# Side-chain changes in an antibody Fv modelled against a mycobacterial DUF3592 protein

The target was a DUF3592 domain-containing protein from Mycolicibacterium moriokaense, possibly a single domain of it: MVLLLLGALALLAAPWIRRRRGIGSDWVQGQLLVTGVSPRPDETGEQFVTVTGVINGPTVNEHVVYQQLAIDVDHWPTMGQLFPVMYKPSNPDNWTFAPSQG

The starting binder was an antibody Fv: VH: EVQLVESGGGLVQPGGSLRLSCAASGFTLSDYPIHWVRQAPGKGLEWVAYILPKIDFTSYADSVKGRFTISADTSKNTAYLQMNSLRAEDTAVYYCARAVSVILAGWYFGYWGQGTLVTVSS VL: DIQMTQSPSSLSASVGDRVTITCRASQSIKKFLAWYQQKPGKAPKLLIYSASTLQSGVPSRFSGSGSGTDFTLTISSLQPEDFATYYCQQAYTEPYTFGQGTKVEIK

Predicted complex (target, then binder):
Amino acid sequence: MVLLLLGALALLAAPWIRRRRGIGSDWVQGQLLVTGVSPRPDETGEQFVTVTGVINGPTVNEHVVYQQLAIDVDHWPTMGQLFPVMYKPSNPDNWTFAPSQG
Amino acid sequence: EVQLVESGGGLVQPGGSLRLSCAASGFTLSDYPIHWVRQAPGKGLEWVAYILPKIDFTSYADSVKGRFTISADTSKNTAYLQMNSLRAEDTAVYYCARAVSVILAGWYFGYWGQGTLVTVSS
Amino acid sequence: DIQMTQSPSSLSASVGDRVTITCRASQSIKKFLAWYQQKPGKAPKLLIYSASTLQSGVPSRFSGSGSGTDFTLTISSLQPEDFATYYCQQAYTEPYTFGQGTKVEIK
Repeated sequence: MVLLLLGALALLAAPWIRRRRGIGSDWVQGQLLVTGVSPRPDETGEQFVTVTGVINGPTVNEHVVYQQLAIDVDHWPTMGQLFPVMYKPSNPDNWTFAPSQG
Repeated sequence: EVQLVESGGGLVQPGGSLRLSCAASGFTLSDYPIHWVRQAPGKGLEWVAYILPKIDFTSYADSVKGRFTISADTSKNTAYLQMNSLRAEDTAVYYCARAVSVILAGWYFGYWGQGTLVTVSS
Repeated sequence: DIQMTQSPSSLSASVGDRVTITCRASQSIKKFLAWYQQKPGKAPKLLIYSASTLQSGVPSRFSGSGSGTDFTLTISSLQPEDFATYYCQQAYTEPYTFGQGTKVEIK
């Protein structure tokens, strides 16, 4: 399971890393695997979700992270989803969702 | 309710500068990429720039690189577009936009401000 | 850069007509395609994202299809309020380019 996950990260990340590295930037692309999601509420519109997961990338392996943010209930994340992220190698807790396929 | 409100547009001479503001409400600015999209009078839409405010990562269209700077002040929940060395070709309505969701595979502009007009004319 | 070419540039149709607008990308963008409606003096409004997903609050007469390079927006029964210009946009890679627009006029 770990080898397949690492292989998938390498295949998905390679072209994006080359294109996205900015001048003087120490930000690096990785992937977030969602390992925990707060329940989707029955209400409509944007609601707070708590997302927990692990980031894998060139400088980290299964680094645990957490974020709470407002997300439309129609796009609620699910356990096991993979998302592209950018993170700081010196402090991977400093991360954000990044554009995919870029 | 998600809202974006642009301000700071106006008339400026070529070579001049303007700073546009995009005040966000109904969401935390640092959780989402913030985009600027412009539309010249009678023309189509052109993507200009985005910022990932949490990490201060920016990206620009080639037509504005070196002249425009996008920034954000998360304490004011506001993004900015500093436009320097303005040219007639920069004349447009400038919109700020937010993605529908950061967790979709693509970032689609689900929320737009009303736009602010920038006119670059002698 | 990925060029997005819309067809037709403009069209006229009657209320109740089925209207089809096409958008072609210069290279594959998979399903990373959005459609927007814009009325004069207003900001664009997202209709369709991910090629075929209807945005919340958009009438069901709007639908999208396609993958790769060829995409279609369909209005199954044109209404008077659908008079507008329609834009496609690729969300695959920077710069996020738009089509030139299709102006829909109601006869």

Binder residues are labelled HC (heavy chain) or LC (light chain), and unlabelled residues belong to the target. Numbering is sequential along each chain. All structures and binding outcomes were computed, with no affinity measurements behind them.

The site comprised strands and adjoining loops. Initially, CDR-H3 lay against Ile71, His75, Pro77, Phe83, Phe97, Ala98 and Pro99, and HC Arg98 formed a salt bridge with Glu46. CDR-H2 covered Trp27, Met86 and Thr96, while the light chain reached His75 and Gln101. Each variant was compared with the baseline, the best design up to that point.

## HC V102L

HC Val102, in CDR-H3, rested against Phe97. With leucine there, predicted affinity was lower. The longer side chain met the same ring and found no additional partner, but the contacts did not explain the decline.

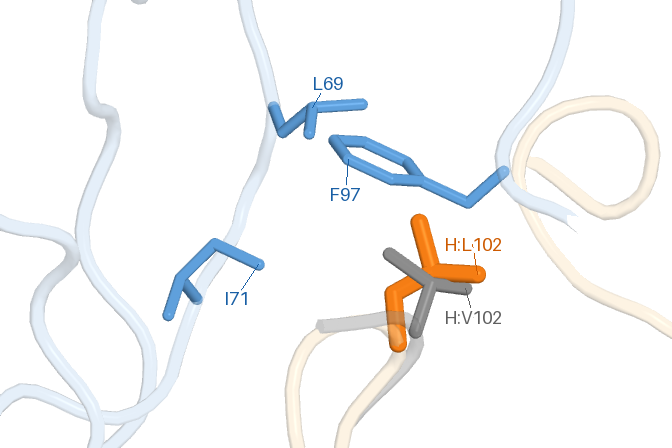
HC V102L near Leu69, Ile71 and Phe97, with the old side chain gray, the new one orange and target residues blue. Here and below, any dashes link polar atoms that lie close in one sampled model; only those that persist from model to model count as bonds in the text.

## HC Y111N + LC Y96F

HC Tyr111 in CDR-H3 grazed Glu46, and LC Tyr96 in CDR-L3 grazed Pro99. The variant was expected to be a much weaker binder, and it could not be placed reliably on the target. Since both tyrosines made so little contact, either may have served mainly to support the antibody's own loops.

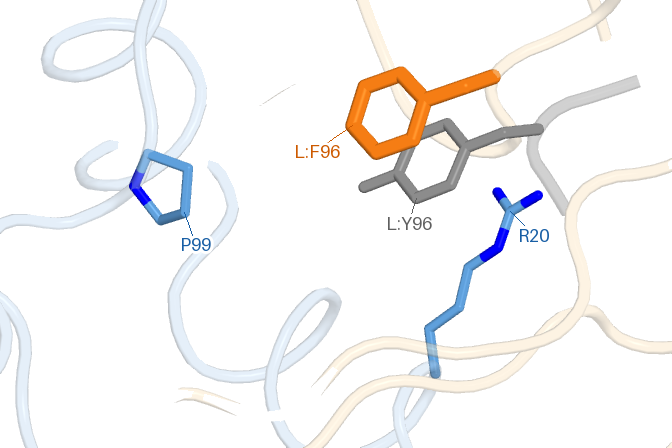
LC Y96F with Arg20 and Pro99.

## HC V100L + HC S101Y

In CDR-H3, HC Val100 had only marginal contact with Glu46 and His75, as did HC Ser101 with Ile71 and His75. This variant was predicted to bind better and became the baseline.

HC Leu100 packed against Glu46 and Asp72. HC Tyr101 lay against Leu69 and Phe97, and its backbone hydrogen-bonded to that of Asp72. The pose shifted, so that CDR-H1 packed on Glu46 and Phe48 while hydrogen bonds to Gln67 and Ala70 disappeared. The larger side chains probably filled underused space, although their separate contributions were unresolved.

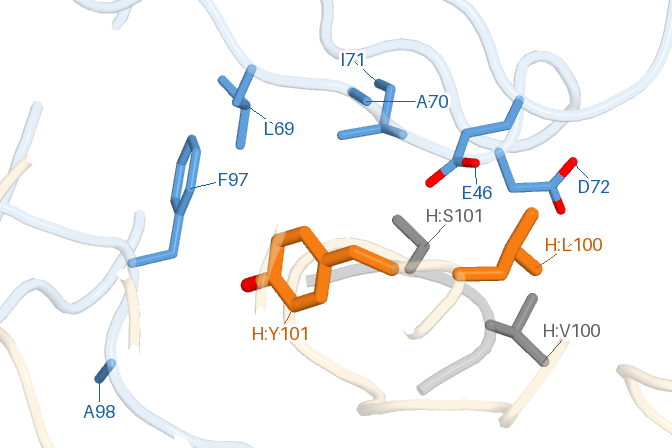
HC V100L + HC S101Y among Glu46, Leu69, Asp72 and Phe97.

## HC S59Y + HC L100F

HC Ser59 in CDR-H2 had no consistent partner, whereas HC Leu100 leaned on Glu46 and Asp72. The predicted effect of the pair was negative. HC Tyr59 reached Arg21 and Gly22, but HC Phe100 only skimmed the leucine's partners, and a shift in pose removed the CDR-H1 packing on Glu46 and Phe48. Either new ring may have displaced the antibody.

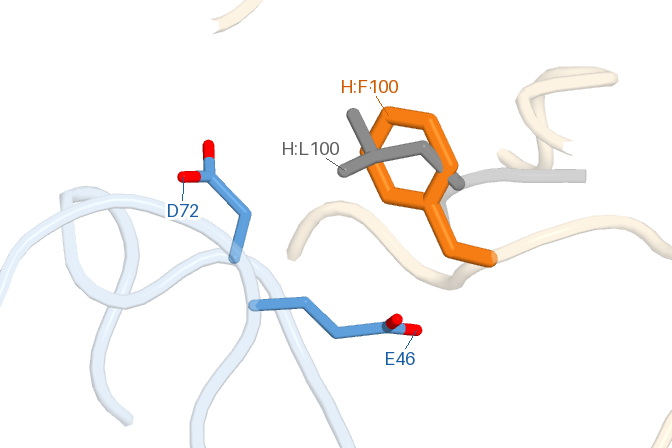
HC L100F beside Glu46 and Asp72.

## HC L52I + LC Y96R

HC Leu52 in CDR-H2 packed against Thr96, and LC Tyr96 brushed Ser100. The changes were predicted to be harmless but brought no gain, so the baseline stayed. HC Ile52 kept the Thr96 contact, as suited a similar hydrophobic side chain. LC Arg96 hydrogen-bonded to the Pro99 backbone and LC Tyr49 engaged Asp72, without evident net benefit.

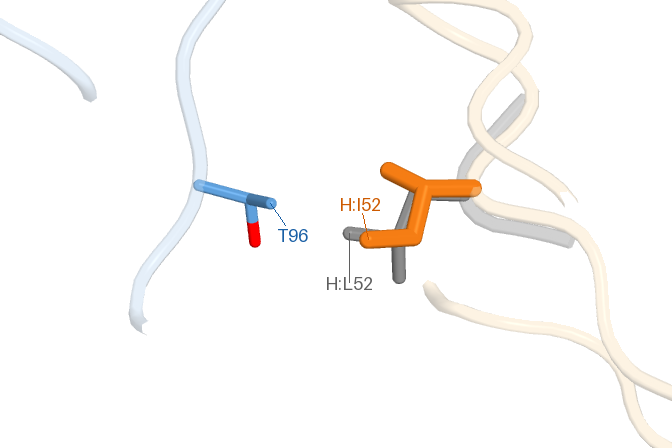
HC L52I beside Thr96.

## HC L104I + HC G106L

Within CDR-H3, HC Leu104 lay on Phe83 and Pro84, while HC Gly106 made no lasting contact. Predicted affinity was far lower, and no dependable pose emerged. Branching nearer the backbone at HC 104, or losing the flexible glycine, could have distorted the loop.

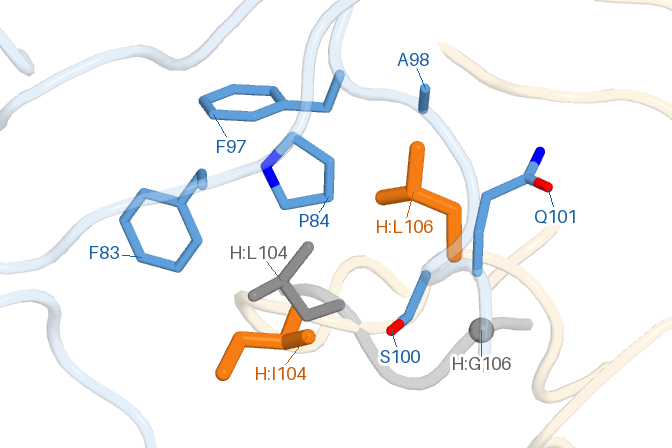
HC L104I + HC G106L near Phe83, Pro84, Ala98 and Gln101.

## HC R98Y + LC Y96N

HC Arg98, at the base of CDR-H3, paired with Glu46, while LC Tyr96 was at the fringe of Ser100. Together the changes were predicted to be very harmful, and the model gave no trustworthy complex. Tyrosine could not supply the charge for the salt bridge, a plausible cause, though the light-chain change may have contributed.

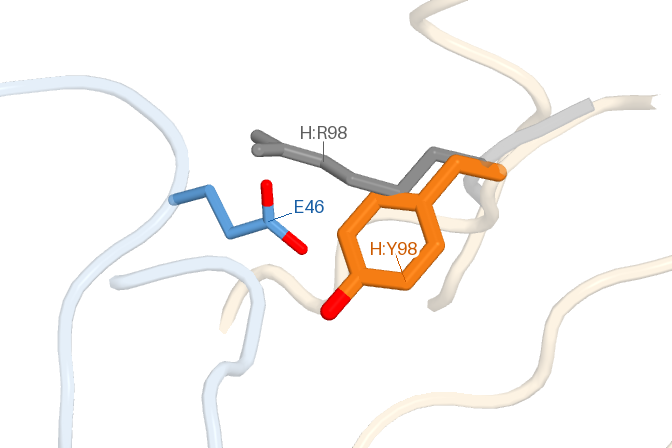
HC R98Y beside Glu46, with the variant laid onto the earlier design's pose.

## HC F57E + LC S50Y

HC Phe57 in CDR-H2 covered Trp27, Met86, Thr96 and Pro99. LC Ser50 in CDR-L2 lightly touched Asp72 and His75. The variant was predicted to bind far worse, and its placement was uncertain. A carboxylate would be costly to bury on that largely nonpolar patch, and the new tyrosine may also have crowded the interface.

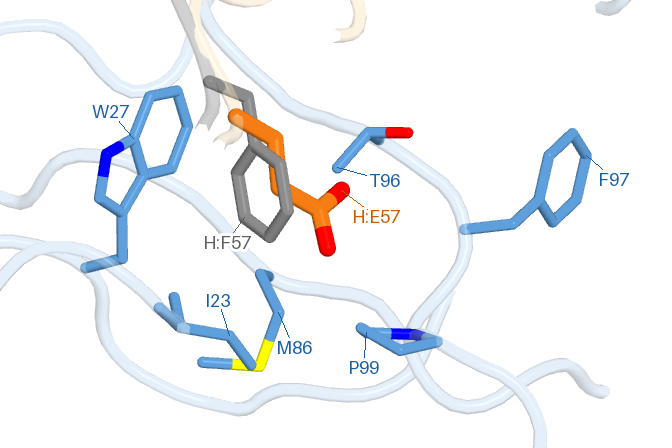
HC F57E near Trp27, Met86, Thr96 and Pro99, with the variant laid onto the earlier design's pose.

## HC F57M + LC Y96I

These changes replaced the same HC Phe57 ring, on Trp27, Met86, Thr96 and Pro99, and the LC Tyr96 that skirted Ser100. Predicted affinity was higher, and both were carried into the new baseline.

HC Met57 kept Trp27, Met86 and Pro99, while LC Ile96 had no regular partner. Elsewhere, HC Trp107 packed on Pro99, LC Phe32 packed on Gln101, and the HC Leu104 backbone hydrogen-bonded to Gln101. A flexible nonpolar side chain at HC 57 may have let the other loops settle closer.

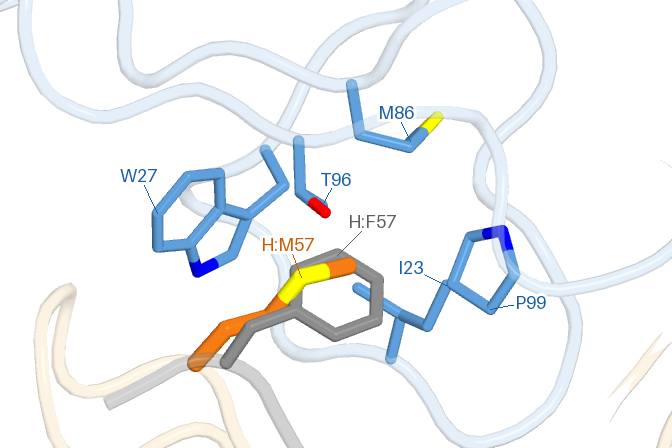
HC F57M with Trp27, Met86, Thr96 and Pro99.

## HC M57F

HC Met57, resting on Trp27, Met86 and Pro99, was returned to phenylalanine with LC Ile96 left in place. The result was expected to be a weaker binder. The ring added Ile23 and Thr96 as partners, yet the newly gained contacts with Pro99 and Gln101 elsewhere vanished. This single change showed the predicted preference for methionine, perhaps because a rigid ring seated the rest of the Fv less well.

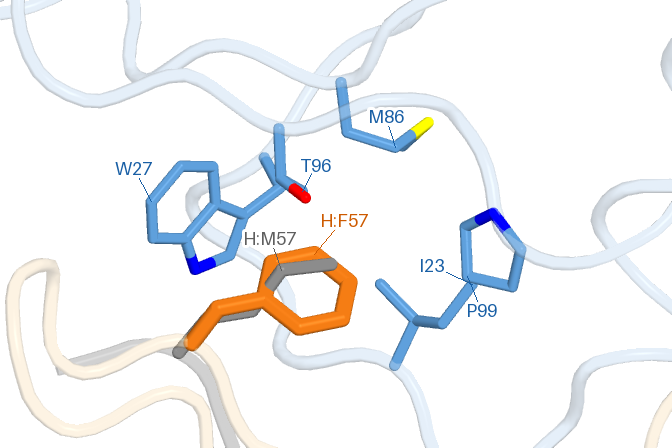
HC M57F with Ile23, Trp27, Met86, Thr96 and Pro99.

## HC I55V + HC M57F

In CDR-H2, HC Ile55 touched Trp27, Asn94, Trp95 and Thr96, next to HC Met57 on Trp27, Met86 and Pro99. The variant was predicted to bind worse. The shorter HC Val55 retained only Trp27, and HC Trp107 and LC Phe32 again lost Pro99 and Gln101. Because phenylalanine alone had already been unfavorable, the valine's share was unclear.

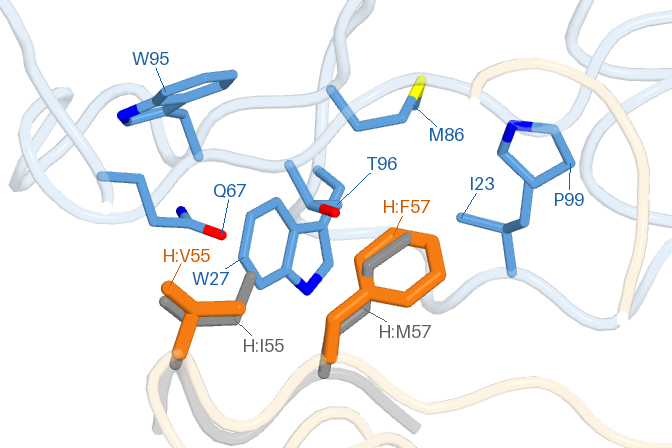
HC I55V + HC M57F near Trp27, Met86, Trp95 and Thr96.

## HC M57L

Leucine took the place of HC Met57 against Trp27, Met86 and Pro99. The predicted effect was negative. HC Leu57 contacted Ile23 and Trp27 but missed Met86 and Pro99. Nonpolar character alone therefore seemed insufficient, and methionine's long, unbranched shape probably fitted better than either a fork or a ring.

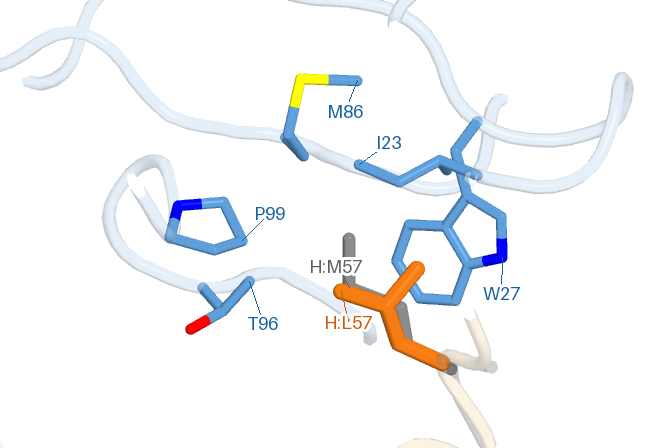
HC M57L with Ile23, Trp27, Met86 and Pro99.

## HC I55V + HC A99I

HC Ile55 sat against Trp27 and Asn94 to Thr96, while HC Ala99 in CDR-H3 just reached Glu46. This combination was expected to be a far weaker binder.

In a shifted pose, HC Val55 met Trp27, Met86, Tyr87 and Thr96, and HC Ile99 still only grazed Glu46. HC Asp56 gained a salt bridge to Lys88, but CDR-H1 lost its packing on Glu46 and Phe48. Added bulk at the base of CDR-H3 may have forced the move, though neither change was tested alone.

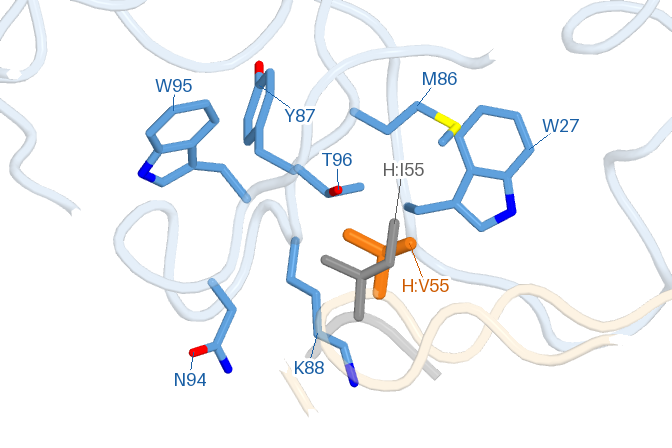
HC I55V near Trp27, Met86, Tyr87 and Thr96, with the old binder laid onto the new pose.

## HC M57F + LC K30S

HC Met57 lay on Trp27, Met86 and Pro99, and LC Lys30 in CDR-L1 made glancing contact with Gln101. Predicted affinity fell sharply. HC Phe57 covered Trp27, Met86 and Thr96, LC Ser30 had no stable partner, and both HC Leu104 and LC Phe32 lost Gln101. The drop exceeded that for HC M57F alone, suggesting that the lysine mattered more than its slight contact implied.

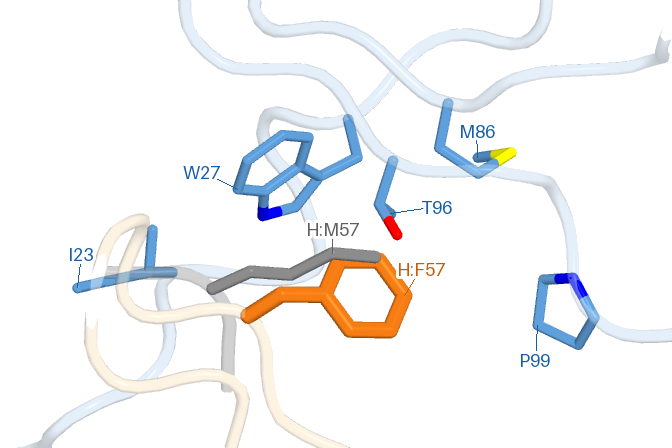
HC M57F near Trp27, Met86 and Thr96.

## LC I96Y

LC Ile96, which had no persistent target contact, was returned to tyrosine. The change was predicted to be helpful and entered the baseline. The ring only brushed Pro99 and Ser100, and LC Tyr92 lost a backbone hydrogen bond with Gln101, so the contacts did not account for the gain. The result also implied that the earlier benefit of HC F57M + LC Y96I came from the methionine.

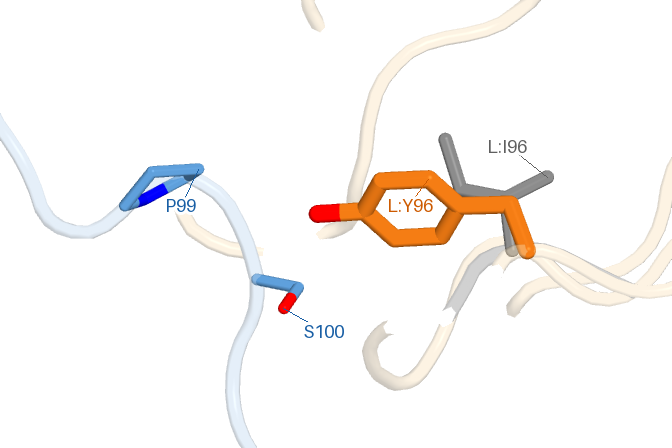
LC I96Y beside Pro99 and Ser100.

## HC Y101L + LC A91K

HC Tyr101 packed against Leu69, Ile71, Phe97 and Pro99 and hydrogen-bonded to the backbones of Asp72 and Ala98. LC Ala91 in CDR-L3 scarcely reached Ser100. The variant was predicted to bind much worse.

HC Leu101 kept only Ile71 and the backbone bond to Asp72, LC Lys91 skimmed Pro99 and Ser100, and HC Tyr32 lost Glu46. Removing the ring and its hydroxyl was a likely cause, although the added charge could have contributed.

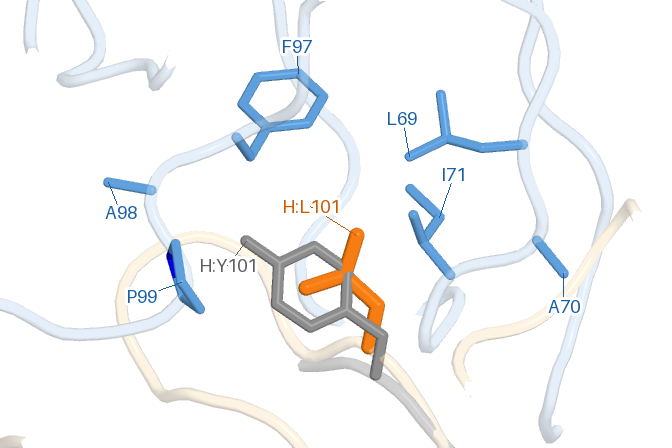
HC Y101L among Leu69, Ile71, Phe97, Ala98 and Pro99.

## The resulting design and the target's preferences

The best design carried HC F57M + HC V100L + HC S101Y, had a confidently modelled interface, and was predicted to bind far better than the starting Fv.

Its sequence was: VH: EVQLVESGGGLVQPGGSLRLSCAASGFTLSDYPIHWVRQAPGKGLEWVAYILPKIDMTSYADSVKGRFTISADTSKNTAYLQMNSLRAEDTAVYYCARALYVILAGWYFGYWGQGTLVTVSS VL: DIQMTQSPSSLSASVGDRVTITCRASQSIKKFLAWYQQKPGKAPKLLIYSASTLQSGVPSRFSGSGSGTDFTLTISSLQPEDFATYYCQQAYTEPYTFGQGTKVEIK

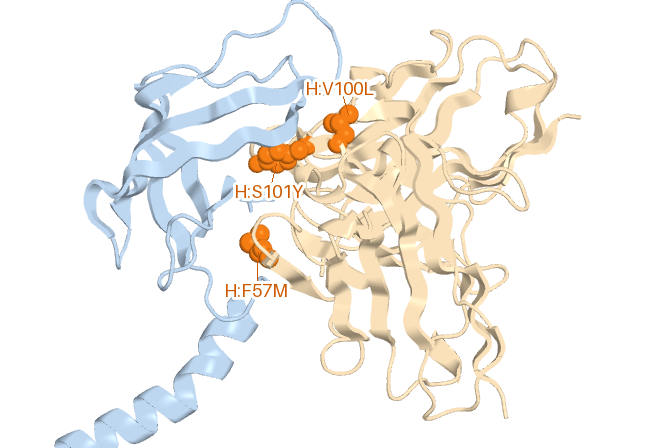
The final complex, with the target pale blue, the binder pale orange and side chains that differ from the start as orange spheres.

The predictions favored a largely hydrophobic CDR-H3. Tyrosine at HC 101 spanned Leu69, Ile71, Phe97 and Pro99 while hydrogen-bonding to the target backbone, and leucine at HC 100 lay beside Glu46, whose charge was met by HC Arg98. HC Ile103 and HC Leu104 covered the surface around Phe83. The evidence for HC 98, 100, 101 and 104 came from paired changes.

Single changes gave clearer predicted preferences: methionine over phenylalanine or leucine at HC 57 against Trp27, valine over leucine at HC 102, and tyrosine over isoleucine at LC 96. Designs that kept HC Ile55 near Trp27 and CDR-H1 packed on Glu46 and Phe48 also fared best.

With less certainty, the predictions argued against a negative charge at HC 57, a ring at HC 100, bulk at HC 99 or HC 106, lysine at LC 91, and replacing HC Tyr111 or LC Lys30. They tended to favor side chains that fitted their own patch while leaving neighboring loops seated, over those that simply touched more of the target.